# Swapping Side Chains on a Two-Helix Binder for a Cupin-Domain Protein

The target is a cupin type-2 domain-containing protein from the Bacteroidota/Chlorobiota group.

Target sequence: MIVNNIFENLSDLDLSDEYIEKIFEGENVYVERIVSKAHCTKPGEWLKQELNEWVIVLSGRAVLSFEGEPDVKLKSGDYIFIPAHKLHRVKETSSEPNCVWLTFFFK

Starting binder sequence: SREEAEETYRNFLPAMDEVTDGLFKKARSAVKKAAKKSKKSSKSKAKKKLKELDVMEAALRAFFAQAAEPMLAQMERMMAQ

Predicted structure:
């Protein structure tokens, strides 16, 4: 029997870019653990995804920017819904502790 | 559009239910397998653990049901614009 822990082995990860792990894949949803160490979306770039995204910050902090809207600050325990095709970018993520996200993508 | 908003809302809880179902099915299977290989006292611990999983599952489903309400409110504001 193997027990997994979403916070386990964070120090072993290569965090030069965001670490992204798909931890569940179902018919109508998939779930990723994302670990970010001071990561931000490159200046001038925006993210747009085909699926709806519900995301919770499990550890650390982050700031998200949305086109034409105020920035959203997230701390551990905060969650937010990002509609499909909504332009957003990661403005800031923490590094001590690293920002750990759990993200649910669904249609 | 209004149709897209309604579909998103309708899809959220079934999607979260799929994750919850999968997670607790695996957790229960692991508890049952461990009990089959073990002494009698492990079977008693397994029954207690299965009850704990029932409580945790109900709590997670309730959490997602609550999380759906802010999502609906957000979608309604978007449609009013």
């Amino acid at each position: 029997m193997i027990v997994n822990n979403i916070f386990e082995n964070l120090s072993d990860l290569d965090l030069s870019d965001e670490y992204i792990e798909k931890i569940f894949e179902g018919e109508n949803v998939y779930v990723e653990r994302i670990v970010s160490k001071a990561h931000c979306t490159k200046p001038g770039e925006w993210l747009k995804q085909e699926l709806n995204e519900w995301v919770i910050v499990l550890s650390g902090r982050a700031v998200l920017s949305f086109e034409g809207e105020p920035d959203v600050k997230l701390k551990s325990g905060d969650y937010i819904f990002i509609p499909a095709h909504k332009l957003h970018r990661v403005k800031e993520t923490s590094s001590e502790p690293n920002c750990v996200w759990l993200t649910f993508f669904f249609k | 559009s209004r149709e897209e908003a309604e579909e998103t809302y309708r899809n959220f809880l079934p999607a979260m239910d799929e994750v919850t179902d999968g997670l607790f099915k695996k957790a229960r299977s692991a508890v049952k397998k461990a009990a089959k290989k073990s002494k009698k006292s492990s079977k008693s611990k397994a029954k207690k653990k299965l009850k704990e999983l029932d409580v945790m599952e109900a709590a997670l489903r309730a959490f997602f049901a609550q999380a759906a309400e802010p999502m609906l409110a957000q979608m309604e504001r978007m449609m009013a614009q």

Every structure here is a computed model, and whether a swap helps or hurts binding is likewise a computational prediction that no experiment has checked.

## Glu18Arg

Q: Glu18 lies in helix 1 of the binder. It packs against the target's Gly26, Glu27 and Val29, and its side chain hydrogen-bonds to Asn28 and to the backbone of Glu27 and Asn28. What's the binding verdict on Glu18Arg?

A: Unfavorable: much weaker binding is predicted, so the start remains the running best. The model finds no placement it can trust for this mutant, so new contacts can't be read. A likely reason is charge: arginine is positive where glutamate is negative, and probably can't replace its hydrogen bonds.

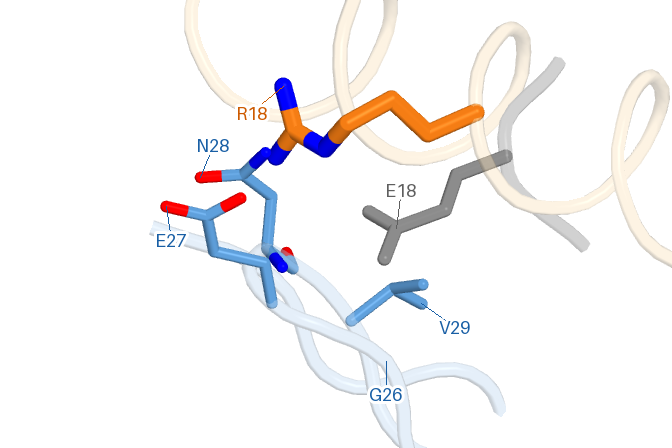
Glu18Arg laid onto the earlier design's pose, with the old side chain gray, the new one orange and the target's Gly26, Glu27, Asn28 and Val29 blue. Throughout, dashed lines are the polar contacts of just the one model drawn; the text follows the consensus of the predictions, so the two can differ.

## Phe64Val

Q: Phe64, in helix 2 of the binder, packs against two aromatic residues of the target, Trp54 and Phe104. Judge the Phe64Val mutant: does binding to the target drop?

A: Yes, it is predicted to drop, and the start stays in place. Again the model gives no dependable pose, so the fate of the two contacts is unknown. Valine is smaller and has no aromatic ring, so it probably fills this aromatic patch poorly.

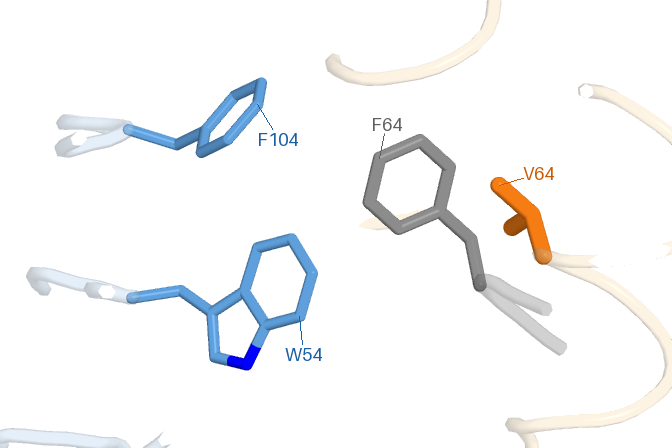
Phe64Val beside the target's Trp54 and Phe104.

## Met56Glu and Pro70Arg

Q: Both residues are in helix 2 of the binder, and neither has a lasting contact with the target. How does making the two swaps together change affinity for the target?

A: It probably raises it, and this double mutant becomes the running best. Arg70 now hydrogen-bonds to the target's Tyr79, while Glu56 still touches nothing on the target. The new bond may account for some of the gain, since arginine offers a long polar side chain where proline has none. The swaps are never tried apart, though, so neither can claim the credit.

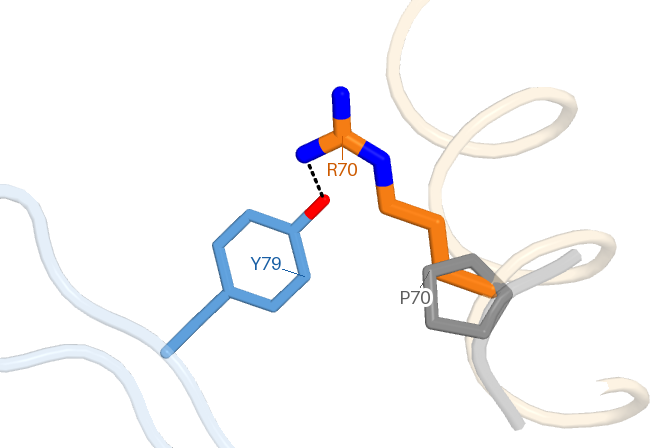
Pro70Arg near the target's Tyr79.

## Ala65Asp

Q: Ala65, also in helix 2, makes no steady contact with the target. If you have time, could you check for me whether Ala65Asp gives the target a stronger partner than the running best?

A: No, an equivalent one, by prediction. The swap is not carried forward. Asp65 has no steady contact either, so the added negative charge probably has little to act on at the interface.

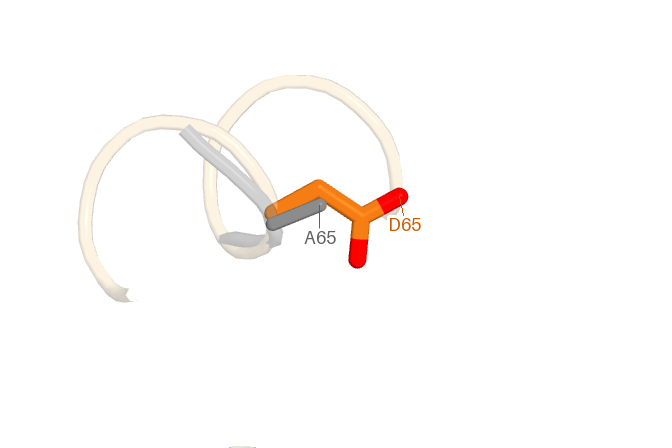
Ala65Asp, with no target residue close enough to be drawn.

## Met75Val

Q: Met75, further along helix 2, packs against the target's Phe81. What's the binding verdict on Met75Val?

A: Unfavorable: weaker binding is predicted, and the running best is unchanged. Val75 only grazes Phe81. Valine is shorter than methionine, so it likely can't cover the ring as well.

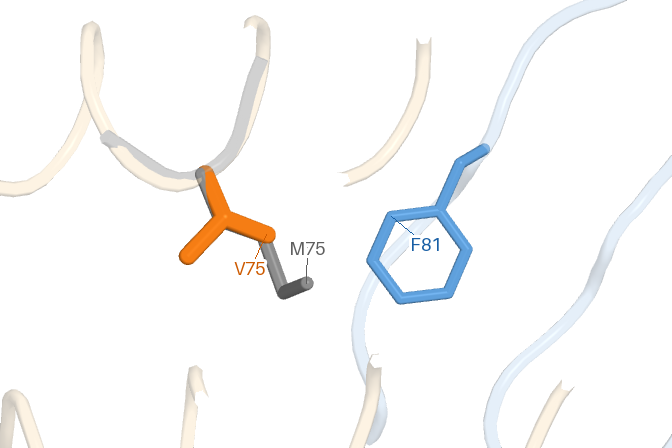
Met75Val beside the target's Phe81.

## Ala5Ile

Q: Ala5 sits near the start of helix 1 and has no steady contact with the target. Judge the Ala5Ile mutant: does binding to the target drop?

A: No, it is predicted to climb, and Ala5Ile joins the running best. Ile5 makes no steady contact with the target either, so the contacts don't explain the gain.

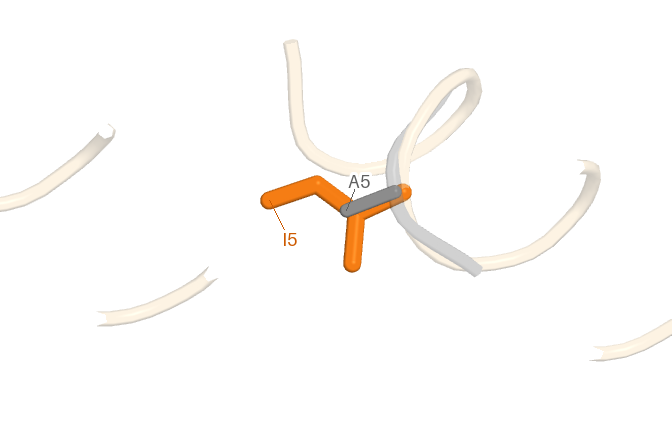
Ala5Ile, with no target residue close enough to be drawn.

## Glu18Asp

Q: Back at Glu18, the running best shows the hydrogen bonds described earlier, and the side chain now packs against the target's Phe24 as well as Gly26, Glu27 and Val29. How does Glu18Asp, which keeps the negative charge, change affinity for the target?

A: It probably lowers it, and by a lot, so the swap is dropped. Asp18 keeps the hydrogen bonds to Asn28 and to the backbone of Glu27 and Asn28, but it packs only against Asn28. Aspartate is one carbon shorter, which likely costs it the wider packing. Charge and hydrogen bonds alone don't seem to be enough here.

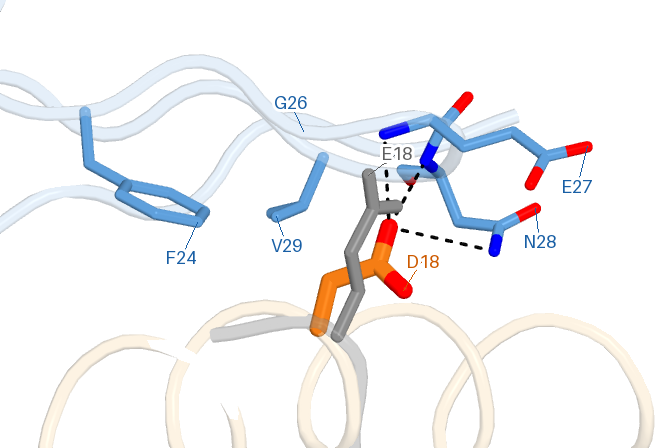
Glu18Asp among the target's Phe24, Gly26, Glu27, Asn28 and Val29.

## Glu18Ala

Q: The same glutamate, with the same packing and hydrogen bonds, is now cut back to a small, uncharged side chain. If you have time, could you check for me whether Glu18Ala gives the target a stronger partner than the running best?

A: No, a much weaker one, by prediction, and Glu18 stays. Ala18 comes only marginally close to the target's Phe24, Asn28 and Val29, and the side chain's hydrogen bonds are gone. Alanine has neither the length nor the polar group to replace them, which probably explains the loss.

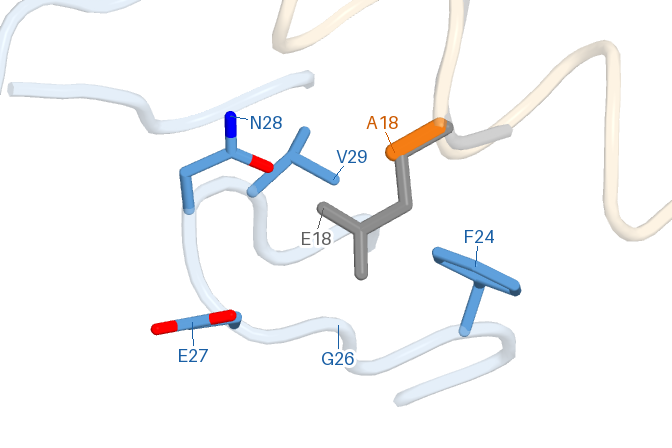
Glu18Ala among the target's Phe24, Gly26, Glu27, Asn28 and Val29.

## Phe12Met and Ala15Trp

Q: These neighbors in helix 1 both face the target. Phe12 packs against Trp54 and Phe106, and Ala15 against Asn28, Val29 and Phe106. What's the binding verdict on making both swaps at once?

A: Unfavorable: much weaker binding is predicted, and the running best stands. The binder settles in a different pose, where Met12 packs against the target's Leu58 and Trp15 against Trp54, Val55, Ile56, Tyr79 and Phe104. Tryptophan is far bulkier than alanine and may not fit the original arrangement, but the pairing leaves each swap's share unknown.

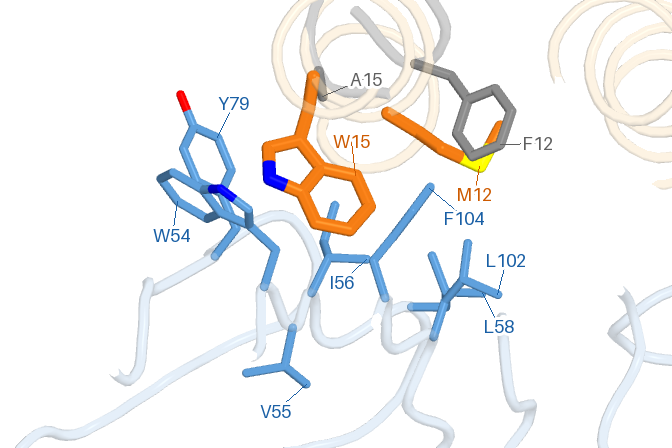
Phe12Met and Ala15Trp, with the old binder laid onto the new pose and the target's Trp54, Val55, Ile56, Leu58, Tyr79, Leu102 and Phe104 drawn.

## Pro14Glu

Q: Pro14 lies within helix 1 and has no steady contact with the target. Judge the Pro14Glu mutant: does binding to the target drop?

A: No, it is predicted to climb, and Pro14Glu is carried forward. The contacts don't account for this: Glu14 just reaches the target's Asn28, while Asn11 stops packing against Phe106 and Ala15 against Asn28. Proline fits poorly inside a helix, so its removal may steady the binder itself.

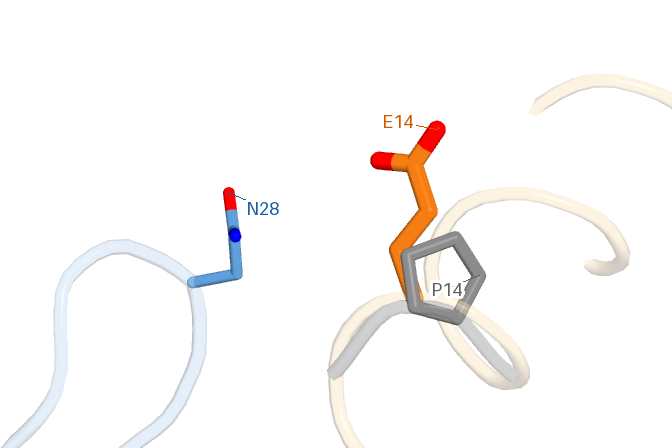
Pro14Glu near the target's Asn28.

## Phe63Tyr

Q: Phe63, in helix 2, packs against the target's Trp54 and Tyr79. How does Phe63Tyr change affinity for the target?

A: It probably leaves it unchanged, and Phe63 is kept. Tyr63 packs against the same two residues, although Ala30 of the binder loses its packing on the target's Met1. Both side chains are aromatic and close in size, which likely explains why the swap is tolerated.

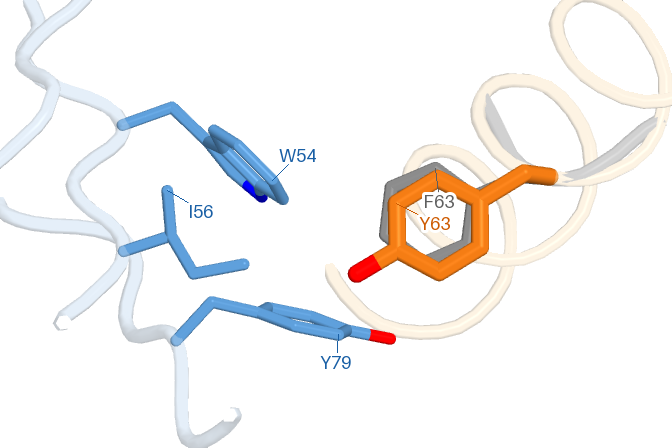
Phe63Tyr among the target's Trp54, Ile56 and Tyr79.

## Tyr9Lys

Q: Tyr9 is in helix 1, without a steady contact to the target. If you have time, could you check for me whether Tyr9Lys gives the target a stronger partner than the running best?

A: No, an equivalent one, by prediction, so the running best keeps Tyr9. Lys9 makes no steady contact either. Asn11 regains its packing on the target's Phe106, with no predicted benefit overall.

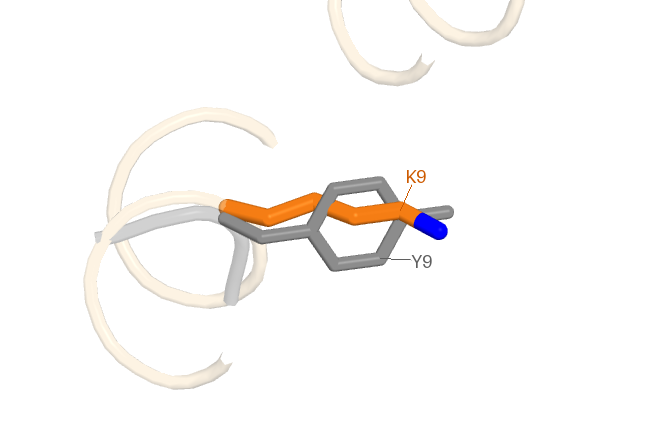
Tyr9Lys, with no target residue close enough to be drawn.

## Lys33Ala

Q: Lys33 belongs to the lysine-rich later part of helix 1 and makes no steady contact with the target. What's the binding verdict on Lys33Ala?

A: Indifferent: no real change is predicted, and the swap is left out. Ala33 has no steady contact either, so the lost positive charge probably wasn't doing much at the interface.

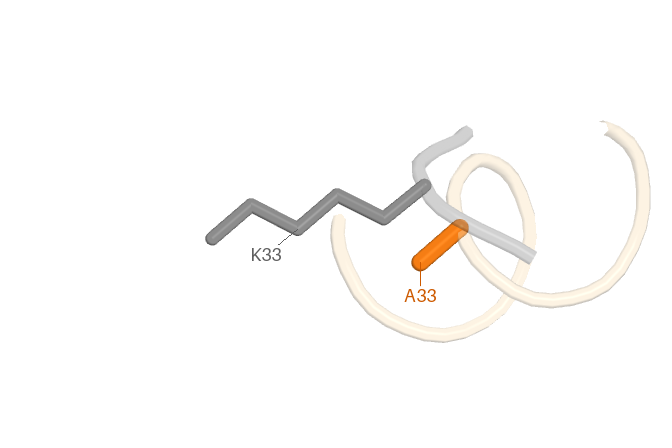
Lys33Ala, with no target residue close enough to be drawn.

## Met71Phe

Q: Met71, in helix 2, packs against both Phe81 and Phe106 of the target. Judge the Met71Phe mutant: does binding to the target drop?

A: Yes, a large drop is predicted, and Met71 stays. Phe71 packs against Phe81 but no longer against Phe106. Nearby, Gln74 of the binder loses its packing on Phe81, while Asn11 gains packing on Phe106. A stiff aromatic ring probably adapts less well than methionine's flexible chain to a place between two phenylalanines.

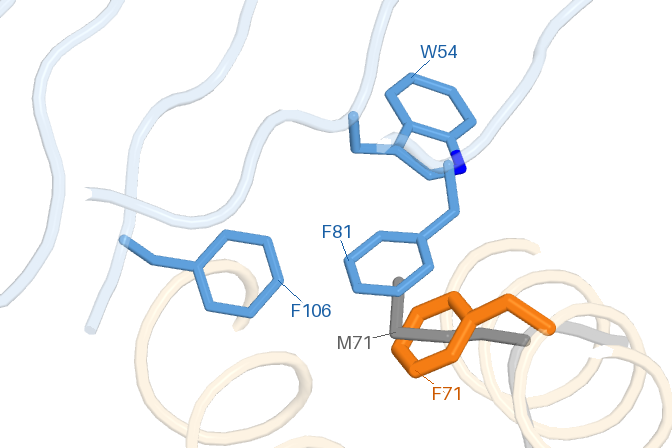
Met71Phe among the target's Trp54, Phe81 and Phe106.

## Glu18His

Q: In the running best, Glu18 packs against Gly26, Glu27 and Val29 and keeps its hydrogen bonds to Asn28 and to the backbone of Glu27 and Asn28. How does Glu18His change affinity for the target?

A: It probably lowers it, again by a lot, so Glu18 remains. His18 still packs against Gly26 and hydrogen-bonds to Asn28, but the bonds to the target's backbone are gone, along with the packing on Glu27 and Val29. Histidine is polar but lacks glutamate's negative charge, so it is likely a poor stand-in.

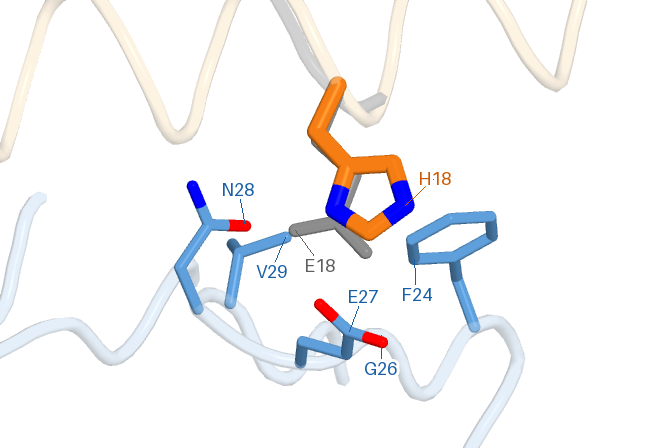
Glu18His among the target's Phe24, Gly26, Glu27, Asn28 and Val29.

## Glu7Gln and Lys26Glu

Q: Both residues are in helix 1, and neither has a steady contact with the target. If you have time, could you check for me whether the two swaps together give the target a stronger partner than the running best?

A: No, an equivalent one, by prediction, and neither is adopted. Gln7 and Glu26 also lack steady contacts, though Asn11 gains packing on Phe106. Charge changes this far from the target's surface probably matter little.

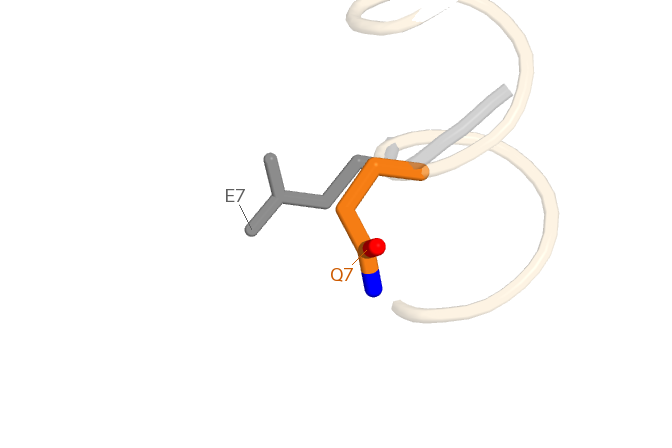
Glu7Gln, with no target residue close enough to be drawn.

## Ala15Leu and Glu18Asp

Q: Ala15 now packs against the target's Val29 and Phe106, and Glu18 has the packing and hydrogen bonds just described. What's the binding verdict on this pair of swaps?

A: Unfavorable: much weaker binding is predicted, and the running best holds. Leu15 keeps both of alanine's contacts and adds Phe104, but Asp18 has no steady contact left. Val19 of the binder also loses its packing on Phe24 and Val29, while Met71 gains Trp54. Glu18Asp alone already looks very costly, so this pair says little about Leu15 itself.

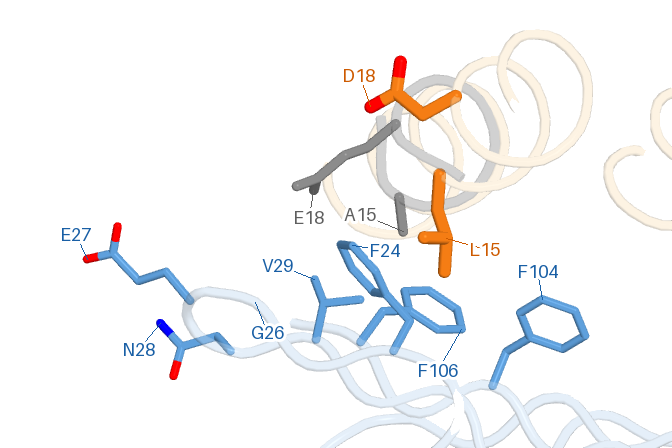
Ala15Leu and Glu18Asp among the target's Phe24, Gly26, Glu27, Asn28, Val29, Phe104 and Phe106.

## Lys32Arg

Q: Lys32, in helix 1, makes no steady contact with the target. Judge the Lys32Arg mutant: does binding to the target drop?

A: No, it is predicted to hold steady, and Lys32 is kept. Arg32 makes no steady contact either, and the positive charge is preserved, so little is likely to change.

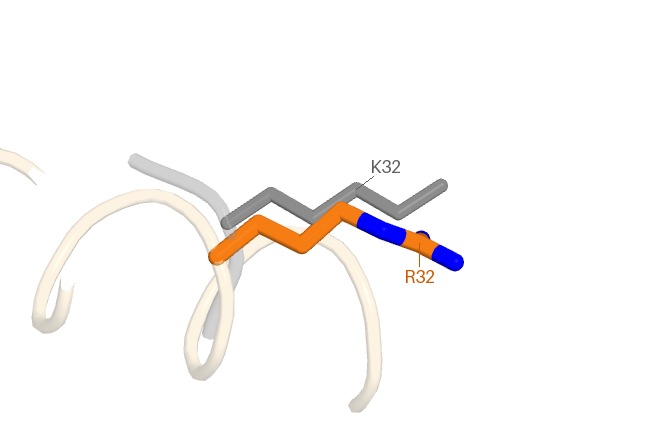
Lys32Arg, with no target residue close enough to be drawn.

## The Overall Best

The best design is the start plus Ala5Ile, Pro14Glu, Met56Glu and Pro70Arg. It is predicted to bind far more strongly than the start.

Final binder sequence: SREEIEETYRNFLEAMDEVTDGLFKKARSAVKKAAKKSKKSSKSKAKKKLKELDVEEAALRAFFAQAAERMLAQMERMMAQ

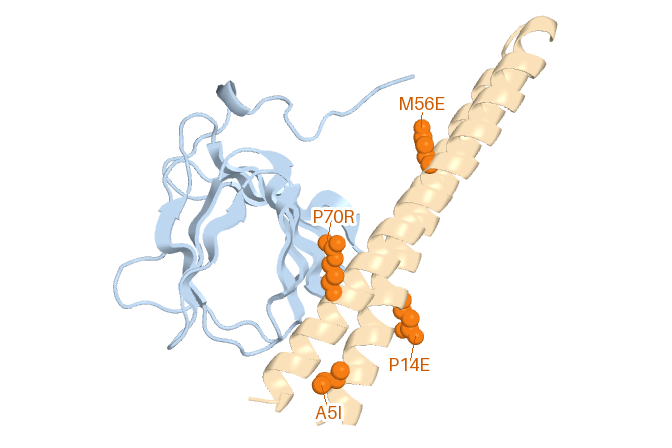
The whole final complex, with the target pale blue, the binder pale orange and the side chains that differ from the start shown as orange spheres.

## What This Target Wants from a Binder

The predictions favor a glutamate at position 18 above all. Arginine, aspartate, alanine and histidine all look much worse there, which suggests the site needs negative charge and enough length together to engage the target's Gly26 to Val29 loop.

Helix 2 meets an aromatic surface. Position 64 favors phenylalanine over valine against Trp54 and Phe104, while position 63 seems to accept either phenylalanine or tyrosine against Trp54 and Tyr79. At 71 and 75, methionine is favored near Phe81: a ring at 71 and a short branched side chain at 75 both look worse. In helix 1, Phe12 and Ala15 also pack against the target, but they were changed only in combinations, so their own needs remain uncertain.

Away from these contacts, replacing the helix prolines at 14 and 70 goes with predicted gains, though the second came together with Met56Glu. Arg70 also brings a hydrogen bond to Tyr79. Ala5Ile helps for reasons the contacts don't show, while most other swaps off the interface change little.

What to avoid, then, is shortening or replacing Glu18, trimming the side chains that cover the target's aromatics, and assuming that a bulkier side chain will always pack better.